# Substitutions in a minibinder against cold shock protein CspA

The target was CspA from Alphaproteobacteria, a small cold shock protein from a family that binds single-stranded nucleic acids.

Target sequence: MANGVVKWFNTTKGFGFIAPESGGKDIFVHISAVERAGLTGLADNQQVTFDVESGRDGRESASNIALA

The starting design was a helical minibinder of 81 residues.

Starting sequence: KLSRDEITDAFGAVAQVILAIQDSGGFDDEDEAELDRAYRRAARRLPPKQRRVMRRFVRMFKRGGVSRRQFFEFFDELVEA

Structure prediction before any mutation:
């Protein structure tokens, strides 16, 4: 579980990025992960908790998103 | 033929690298190599039309960075191609 702040999220396009509190690369977030949390979107600067999952090619994305 | 989710994932992989480079404040040979690797990895999954769109996106970044508006514009073009 990690903490971060939504850098930006576009509900119409269906993606955005979270800046981790720990630093490092911004984490990609797809709207499907947001919808699984029962949310319709994320606001700029929203504090969130999330898990980081790796894809087959080593890229990271957010899952298990919750508002903090 | 790719789903919207697959297109978004490929775009996200490249966009993540671009944002990291922009946040670091520089763009050296290692940054370019990392971006090119990310592009090649994503491009393997893309049909020719989407691949050309993604390549233009990468070229635009190399010339002077990419705004938030431009991220969204390229994403739209990528989905529609």
């Amino acid at each position: 579980m990690a903490n971060g702040v939504v850098k930006w999220f576009n509900t119409t396009k269906g993606f955005g990025f979270i800046a981790p509190e720990s630093g490092g690369k911004d984490i990609f977030v797809h709207i499907s992960a947001v919808e699984r949390a029962g949310l319709t979107g994320l606001a700029d600067n929203q504090q969130v908790t999330f898990d980081v999952e790796s894809g087959r090619d080593g890229r990271e994305s957010a899952s298990n998103i919750a508002l903090a | 033929k790719l789903s919207r989710d697959e297109i978004t994932d490929a775009f996200g992989a490249v966009a993540q690298v671009i944002l990291a480079i922009q946040d670091s404040g520089g763009f050296d040979d290692e940054d370019e190599a990392e971006l090119d690797r990310a592009y090649r990895r994503a491009a393997r999954r893309l049909p020719p039309k989407q691949r050309r769109v993604m390549r233009r996106f990468v070229r635009m970044f190399k010339r002077g960075g990419v705004s938030r508006r431009q991220f969204f514009e390229f994403f739209d073009e990528l989905v529609e191609a």

The site lay mainly on the target's strands, where the aromatic residues W8, F15, F17, F28 and H30 were bordered by charged residues including K7, K13, K25, D44, D57 and R59. All structures and binding outcomes here were computed, not measured. Each step altered the working design, the best one up to that point.

## 1. Positions 8 and 34

The substitutions were T to S at position 8, which lay against target F28 and H30, and E to M at position 34, which formed a salt bridge with target K25. Binding was expected to decrease, and the pair was dropped. No reliable pose emerged. Losing either the threonine methyl group or the charge pair could have been responsible.

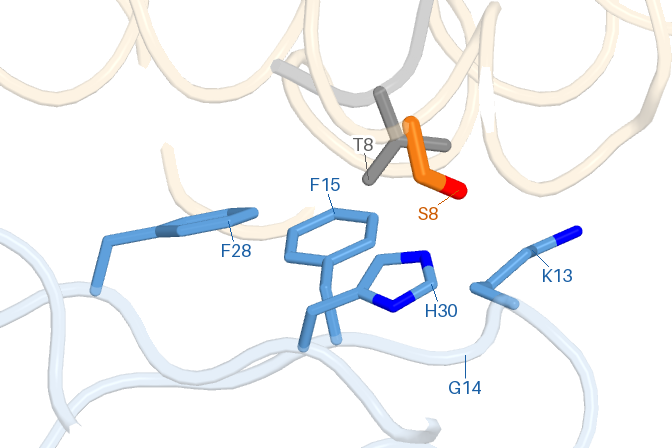
T to S at position 8 near target F15, F28 and H30, with the old side chain gray, the new one orange and target residues blue. In every panel, a dashed line is a polar contact in that particular model; some don't hold up in repeat predictions, and the text doesn't count them.

## 2. Position 9

D to Y at position 9 replaced a first-helix residue with no steady target contact. According to the prediction, this variant bound better, and it became the working design. The tyrosine rested against target F28, H30 and R59, probably because its broad ring could cover aromatic surface that a short, charged aspartate could not.

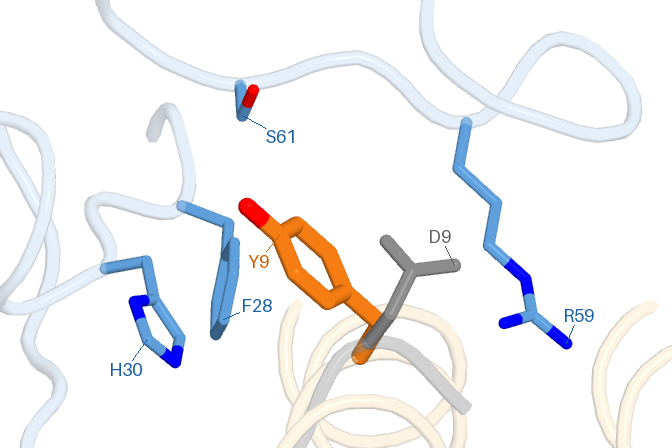
D to Y at position 9, with target F28, H30 and R59.

## 3. Positions 12 and 68

G to L at position 12, which grazed target F17 and F28, accompanied R to N at position 68, which lay on target W8 and paired with D44. The calculations indicated that this strongly disfavored complex formation, and neither was kept. The binder could not be placed with confidence. Leucine may have crowded a tight spot, or asparagine may have lacked arginine's reach and charge.

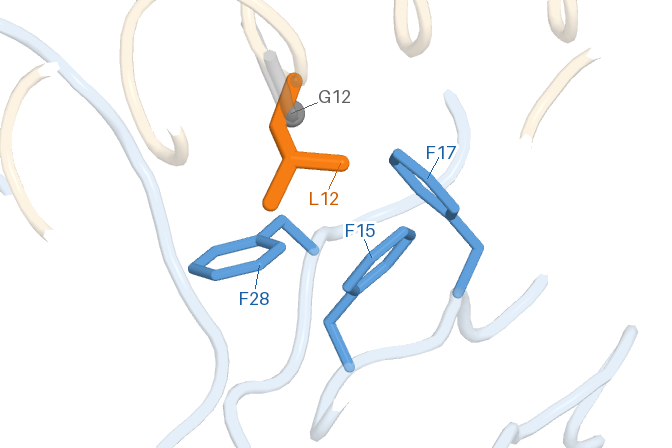
G to L at position 12, with target F15, F17 and F28.

## 4. Positions 19 and 76

This step made L to W at position 19, which touched target F17, and D to Q at position 76, which formed a salt bridge with target K13. The predicted interaction was severely undermined, and both were discarded. With no dependable pose, an oversized ring and a lost charge pair were both plausible causes.

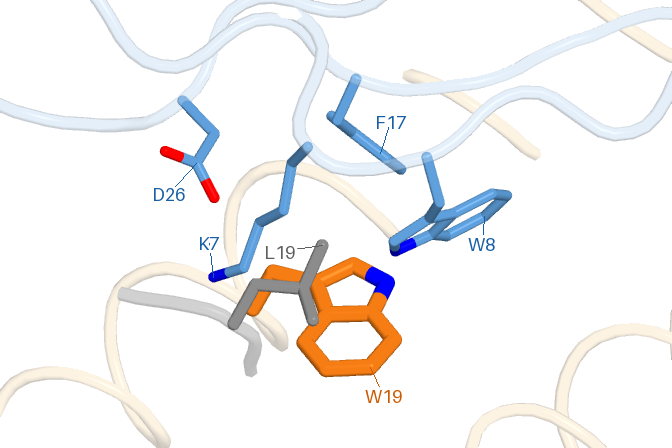
L to W at position 19, with target K7, W8 and F17.

## 5. Position 15

A to F at position 15 enlarged a first-helix residue resting on target F17. Binding was expected to decrease, so alanine stayed. The new ring reached target W8 as well as F17, but binder F11 lost its contact with target F15. The added bulk probably disturbed the neighboring packing.

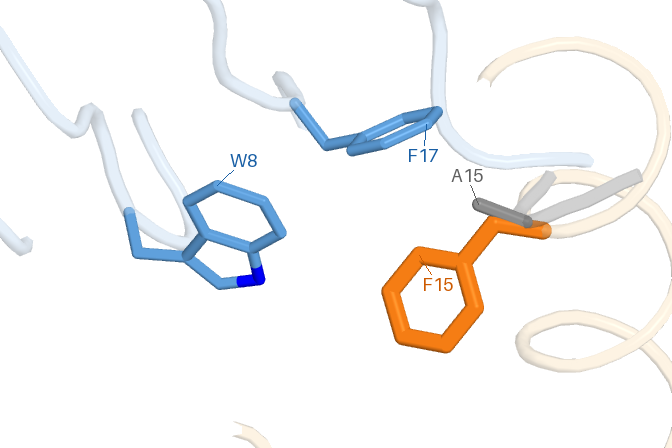
A to F at position 15, with target W8 and F17.

## 6. Positions 10 and 27

A to R at position 10, which brushed target R59, came with F to M at position 27, a loop residue without steady target contact. The variant was predicted to bind better, and both were carried forward. Arginine still only brushed R59, methionine stayed off the target, and binder R45 lost its salt bridge with target D57. The contacts did not explain the gain.

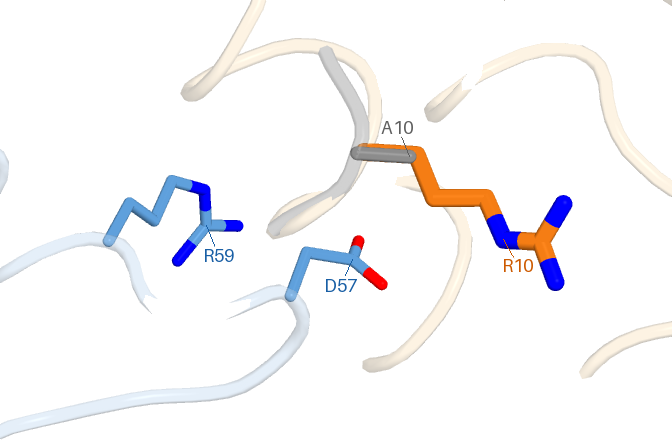
A to R at position 10, with target D57 and R59.

## 7. Positions 9 and 23

Y to D at position 9 removed the ring lying on target F28, H30 and R59. D to E at position 23 lengthened an acid paired with target K7 and close to D26. The calculations indicated that this heavily disfavored complex formation, and it was rejected. No trustworthy pose resulted. Undoing step 2 likely contributed, while the glutamate's effect could not be separated.

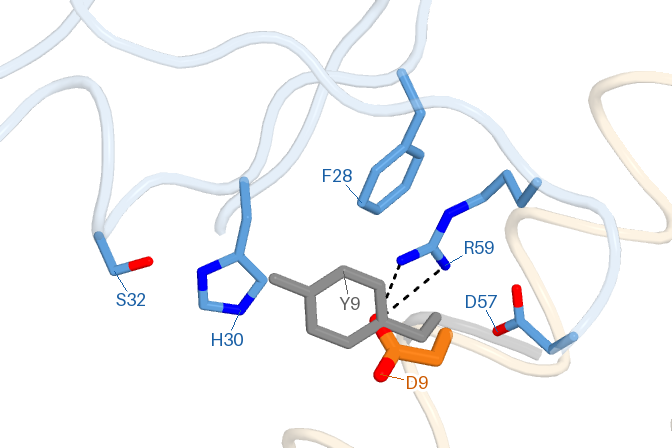
Y to D at position 9, with target F28, H30 and R59.

## 8. Position 9

Y to L at position 9 exchanged the same ring, on target F28, H30 and R59, for a branched hydrophobic group. The modelled interaction was greatly weakened, and tyrosine was retained. Leucine touched only F28, and binder R41 lost a hydrogen bond to the backbone of target D57. Hydrophobicity alone seemed insufficient without the ring's reach and flat face.

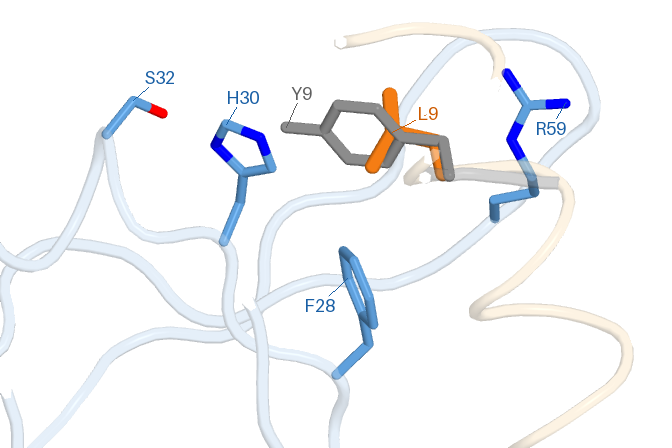
Y to L at position 9, with target F28, H30 and R59.

## 9. Position 10

R to H at position 10 changed a residue at the fringe of target R59. Binding was expected to decrease, and arginine remained. Histidine made no steady contact, and binder E6, Y9 and R41 lost their interactions with target R56, R59 and D57, respectively. Position 10 may therefore have influenced this edge indirectly.

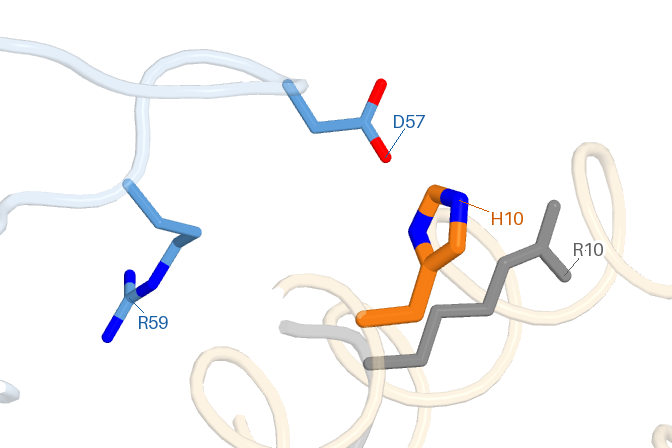
R to H at position 10, with target D57 and R59.

## 10. Position 24

S to K at position 24 altered a first-helix residue with no lasting target contact. According to the prediction, the variant bound better, and it was adopted. Lysine also stayed clear of the target, while binder Y9 lost contact with target R59. Lysine's greater helix propensity may have helped, but the contacts offered no explanation.

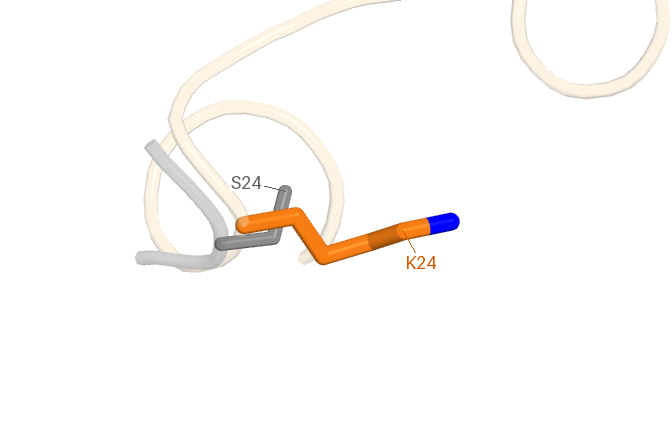
S to K at position 24, with no target residue near enough to be drawn.

## 11. Positions 10 and 11

R to H at position 10, then near the like charge of target R59, was combined with F to E at position 11, which lay against target F15. The calculations indicated that the pair strongly disfavored complex formation, and it was set aside. The pose was uncertain. Histidine had already been unfavorable alone, and placing a charge against an aromatic ring probably added to the cost.

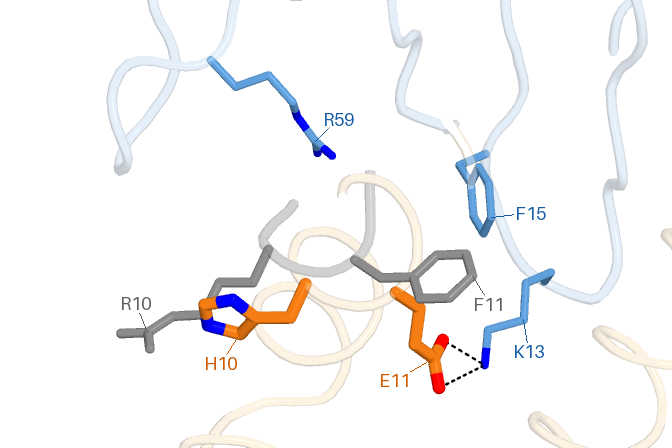
F to E at position 11 and R to H at position 10, with target K13, F15 and R59.

## 12. Positions 71 and 75

The fourth helix received F to L at position 71, which had no steady target contact, and F to H at position 75, which touched target K13 and F15. The predicted interaction was strengthened, and both were kept. Leucine settled against target W8 and F15, and histidine retained the old contacts. Binder R44 gained a salt bridge with target D57, while binder A13 left target R59. The leucine's fit was a plausible cause, though it was not tested alone.

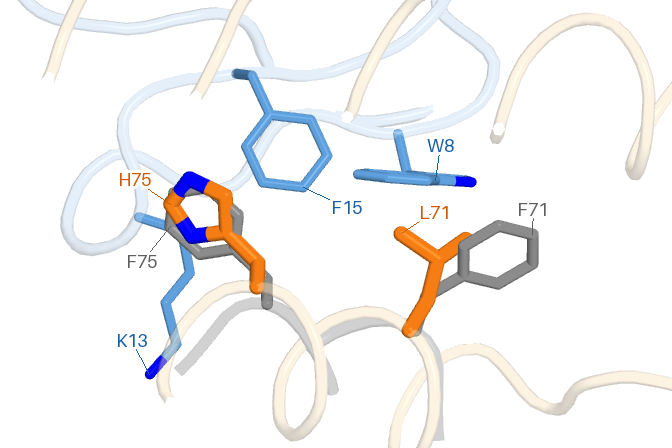
F to L at position 71 and F to H at position 75, with target W8, K13 and F15.

## 13. Position 41

R to L at position 41 changed a second-helix residue resting against target D57. Binding was expected to stay about level, so the working design stood. Leucine also touched D57, and binder R44 lost its salt bridge to that residue. Charge pairing there apparently mattered little.

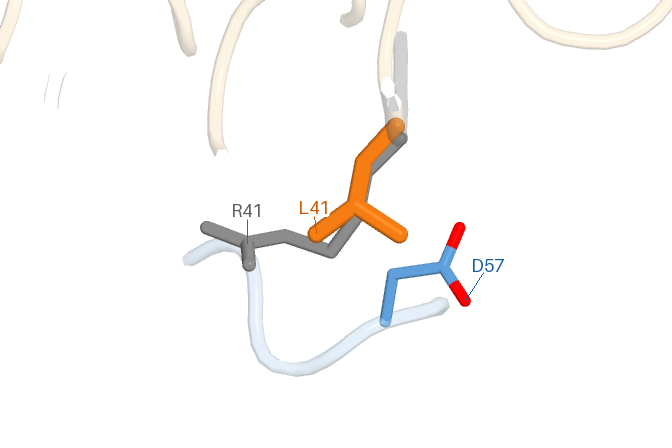
R to L at position 41, with target D57.

## 14. Positions 15 and 64

A to V at position 15, on target F17, was paired with G to N at position 64, a third-helix residue without steady target contact. The variant was predicted to bind better and became the working design. Valine stayed on F17, and asparagine remained off the target. Binder Q16 gained contact with target K25, while binder R41 and R44 lost their interactions with target D57. Valine may have filled space that phenylalanine overfilled, although position 64 could have contributed.

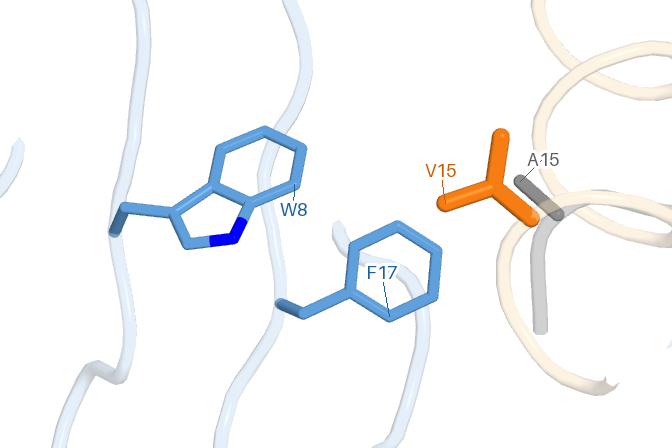
A to V at position 15, with target W8 and F17.

## 15. Positions 41 and 75

R to Q at position 41, which only grazed target D57, came with H to F at position 75, which lay on target K13 and F15. The calculations indicated that the pair was roughly neutral toward complex formation, and it was not adopted. Glutamine hydrogen-bonded to the D57 backbone, phenylalanine kept histidine's contacts, and binder D5 stopped packing against target H30. Either ring seemed acceptable at position 75.

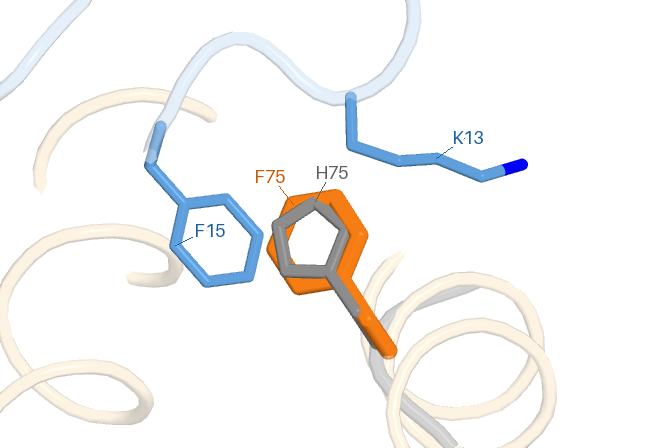
H to F at position 75, with target K13 and F15.

## 16. Positions 10 and 41

The substitutions were R to A at position 10, near target R59, and R to K at position 41, at the margin of target D57. The modelled interaction was undermined, and both arginines stayed. Lysine touched D57 and hydrogen-bonded to its backbone. Alanine brushed R59, but binder E6 lost its salt bridge to that residue. Since position 41 had tolerated other changes, position 10 was the likelier cause.

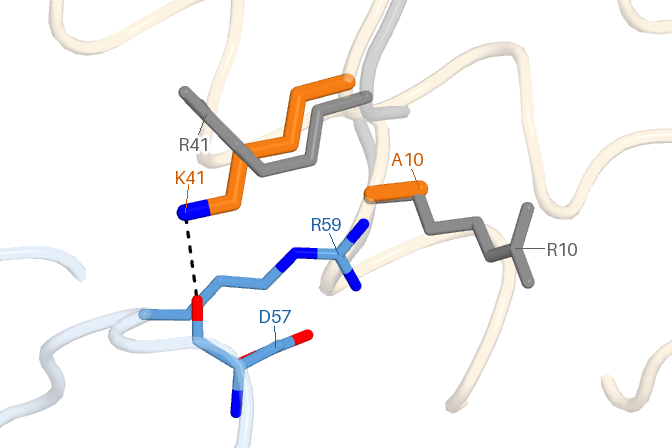
R to K at position 41 and R to A at position 10, with target D57 and R59.

## 17. Positions 20 and 75

A to G at position 20, against target K25, accompanied H to K at position 75, against target K13 and F15. Binding was expected to decrease, and neither was retained. Glycine lost its contact, while lysine touched F15 and hydrogen-bonded to the K13 backbone. Binder L71 left target F15, and binder R4 lost a hydrogen bond to the target T12 backbone. A more flexible first helix or the missing ring could have been responsible.

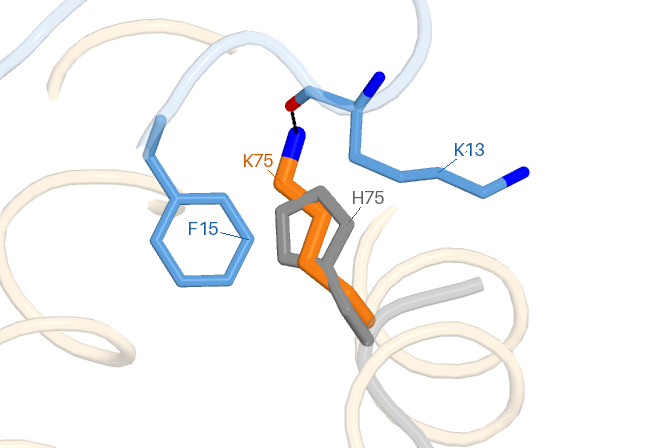
H to K at position 75, with target K13 and F15.

## 18. Positions 19 and 34

This step made L to E at position 19, on target F17, and E to D at position 34, paired with target K25. According to the prediction, the variant bound far worse, and it was discarded. The new glutamate paired with target K7 and touched and hydrogen-bonded to W8, but it left F17 and lay near the negative D26. The shorter aspartate lost K25. Binder R68 lost target D44 and binder F72 lost target F15, although binder R41 gained a hydrogen bond to the target D57 backbone. The new polar contacts apparently could not offset the lost packing and salt bridges.

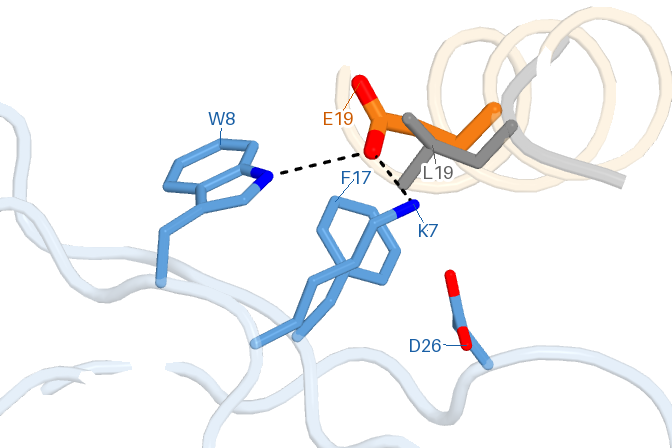
L to E at position 19, with target K7, W8, F17 and D26.

## 19. Positions 68 and 72

R to K at position 68, which met target W8 and D44, came with F to E at position 72, which lay against target W8, N10, K13 and F15. The calculations indicated that this disfavored complex formation, and it was rejected. Lysine kept W8 but lost D44. Glutamate hydrogen-bonded to N10 and touched K13 but left both aromatic rings, and binder L71 lost target F15. Reduced aromatic coverage and the lost salt bridge were likely causes.

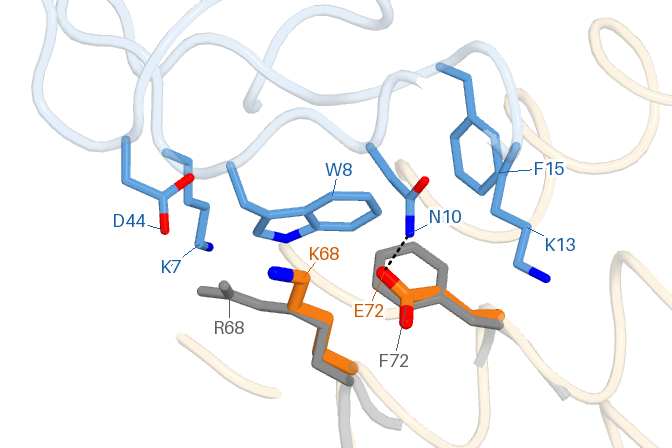
F to E at position 72 and R to K at position 68, with target W8, N10, K13, F15 and D44.

## The final design and what the target favored

The best design came from step 14 and carried the substitutions from steps 2, 6, 10, 12 and 14. It was predicted to bind far better than the starting design, with a confidently modelled interface.

Final sequence: KLSRDEITYRFGAVVQVILAIQDKGGMDDEDEAELDRAYRRAARRLPPKQRRVMRRFVRMFKRNGVSRRQLFEFHDELVEA

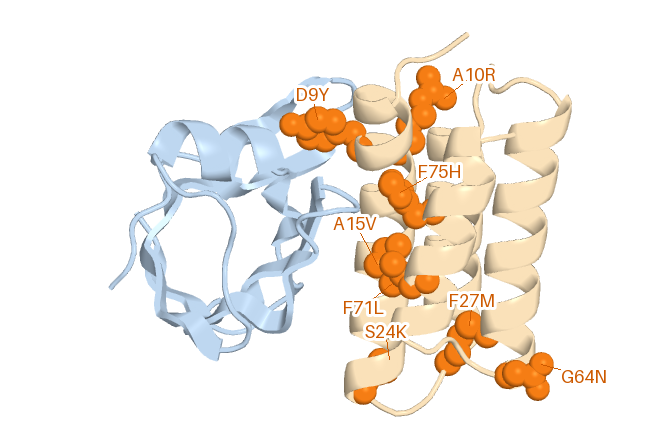
The final complex, with the target pale blue, the binder pale orange and side chains that differ from the start as orange spheres.

The predictions favored covering the target's aromatic face with well-fitted side chains from the first and fourth helices. The clearest preference was for tyrosine at binder position 9, over target F28 and H30. Position 15 suited a small hydrophobic residue against target F17. Evidence from paired substitutions also supported binder T8, G12, F11 and L19 in the first helix, and L71, F72 and a ring at position 75 around target W8, K13 and F15.

At the rim, the favored designs kept salt bridges from binder D23, E34, R68 and D76 to target K7, K25, D44 and K13, respectively, although none was tested alone. Binder R10 and K24 were preferred for reasons the contacts left unclear, and position 41 was tolerant. The predictions argued against leucine or aspartate at position 9, bulky residues at position 15 and possibly 12 and 19, and acids in place of the hydrophobic residues at positions 11, 19 and 72.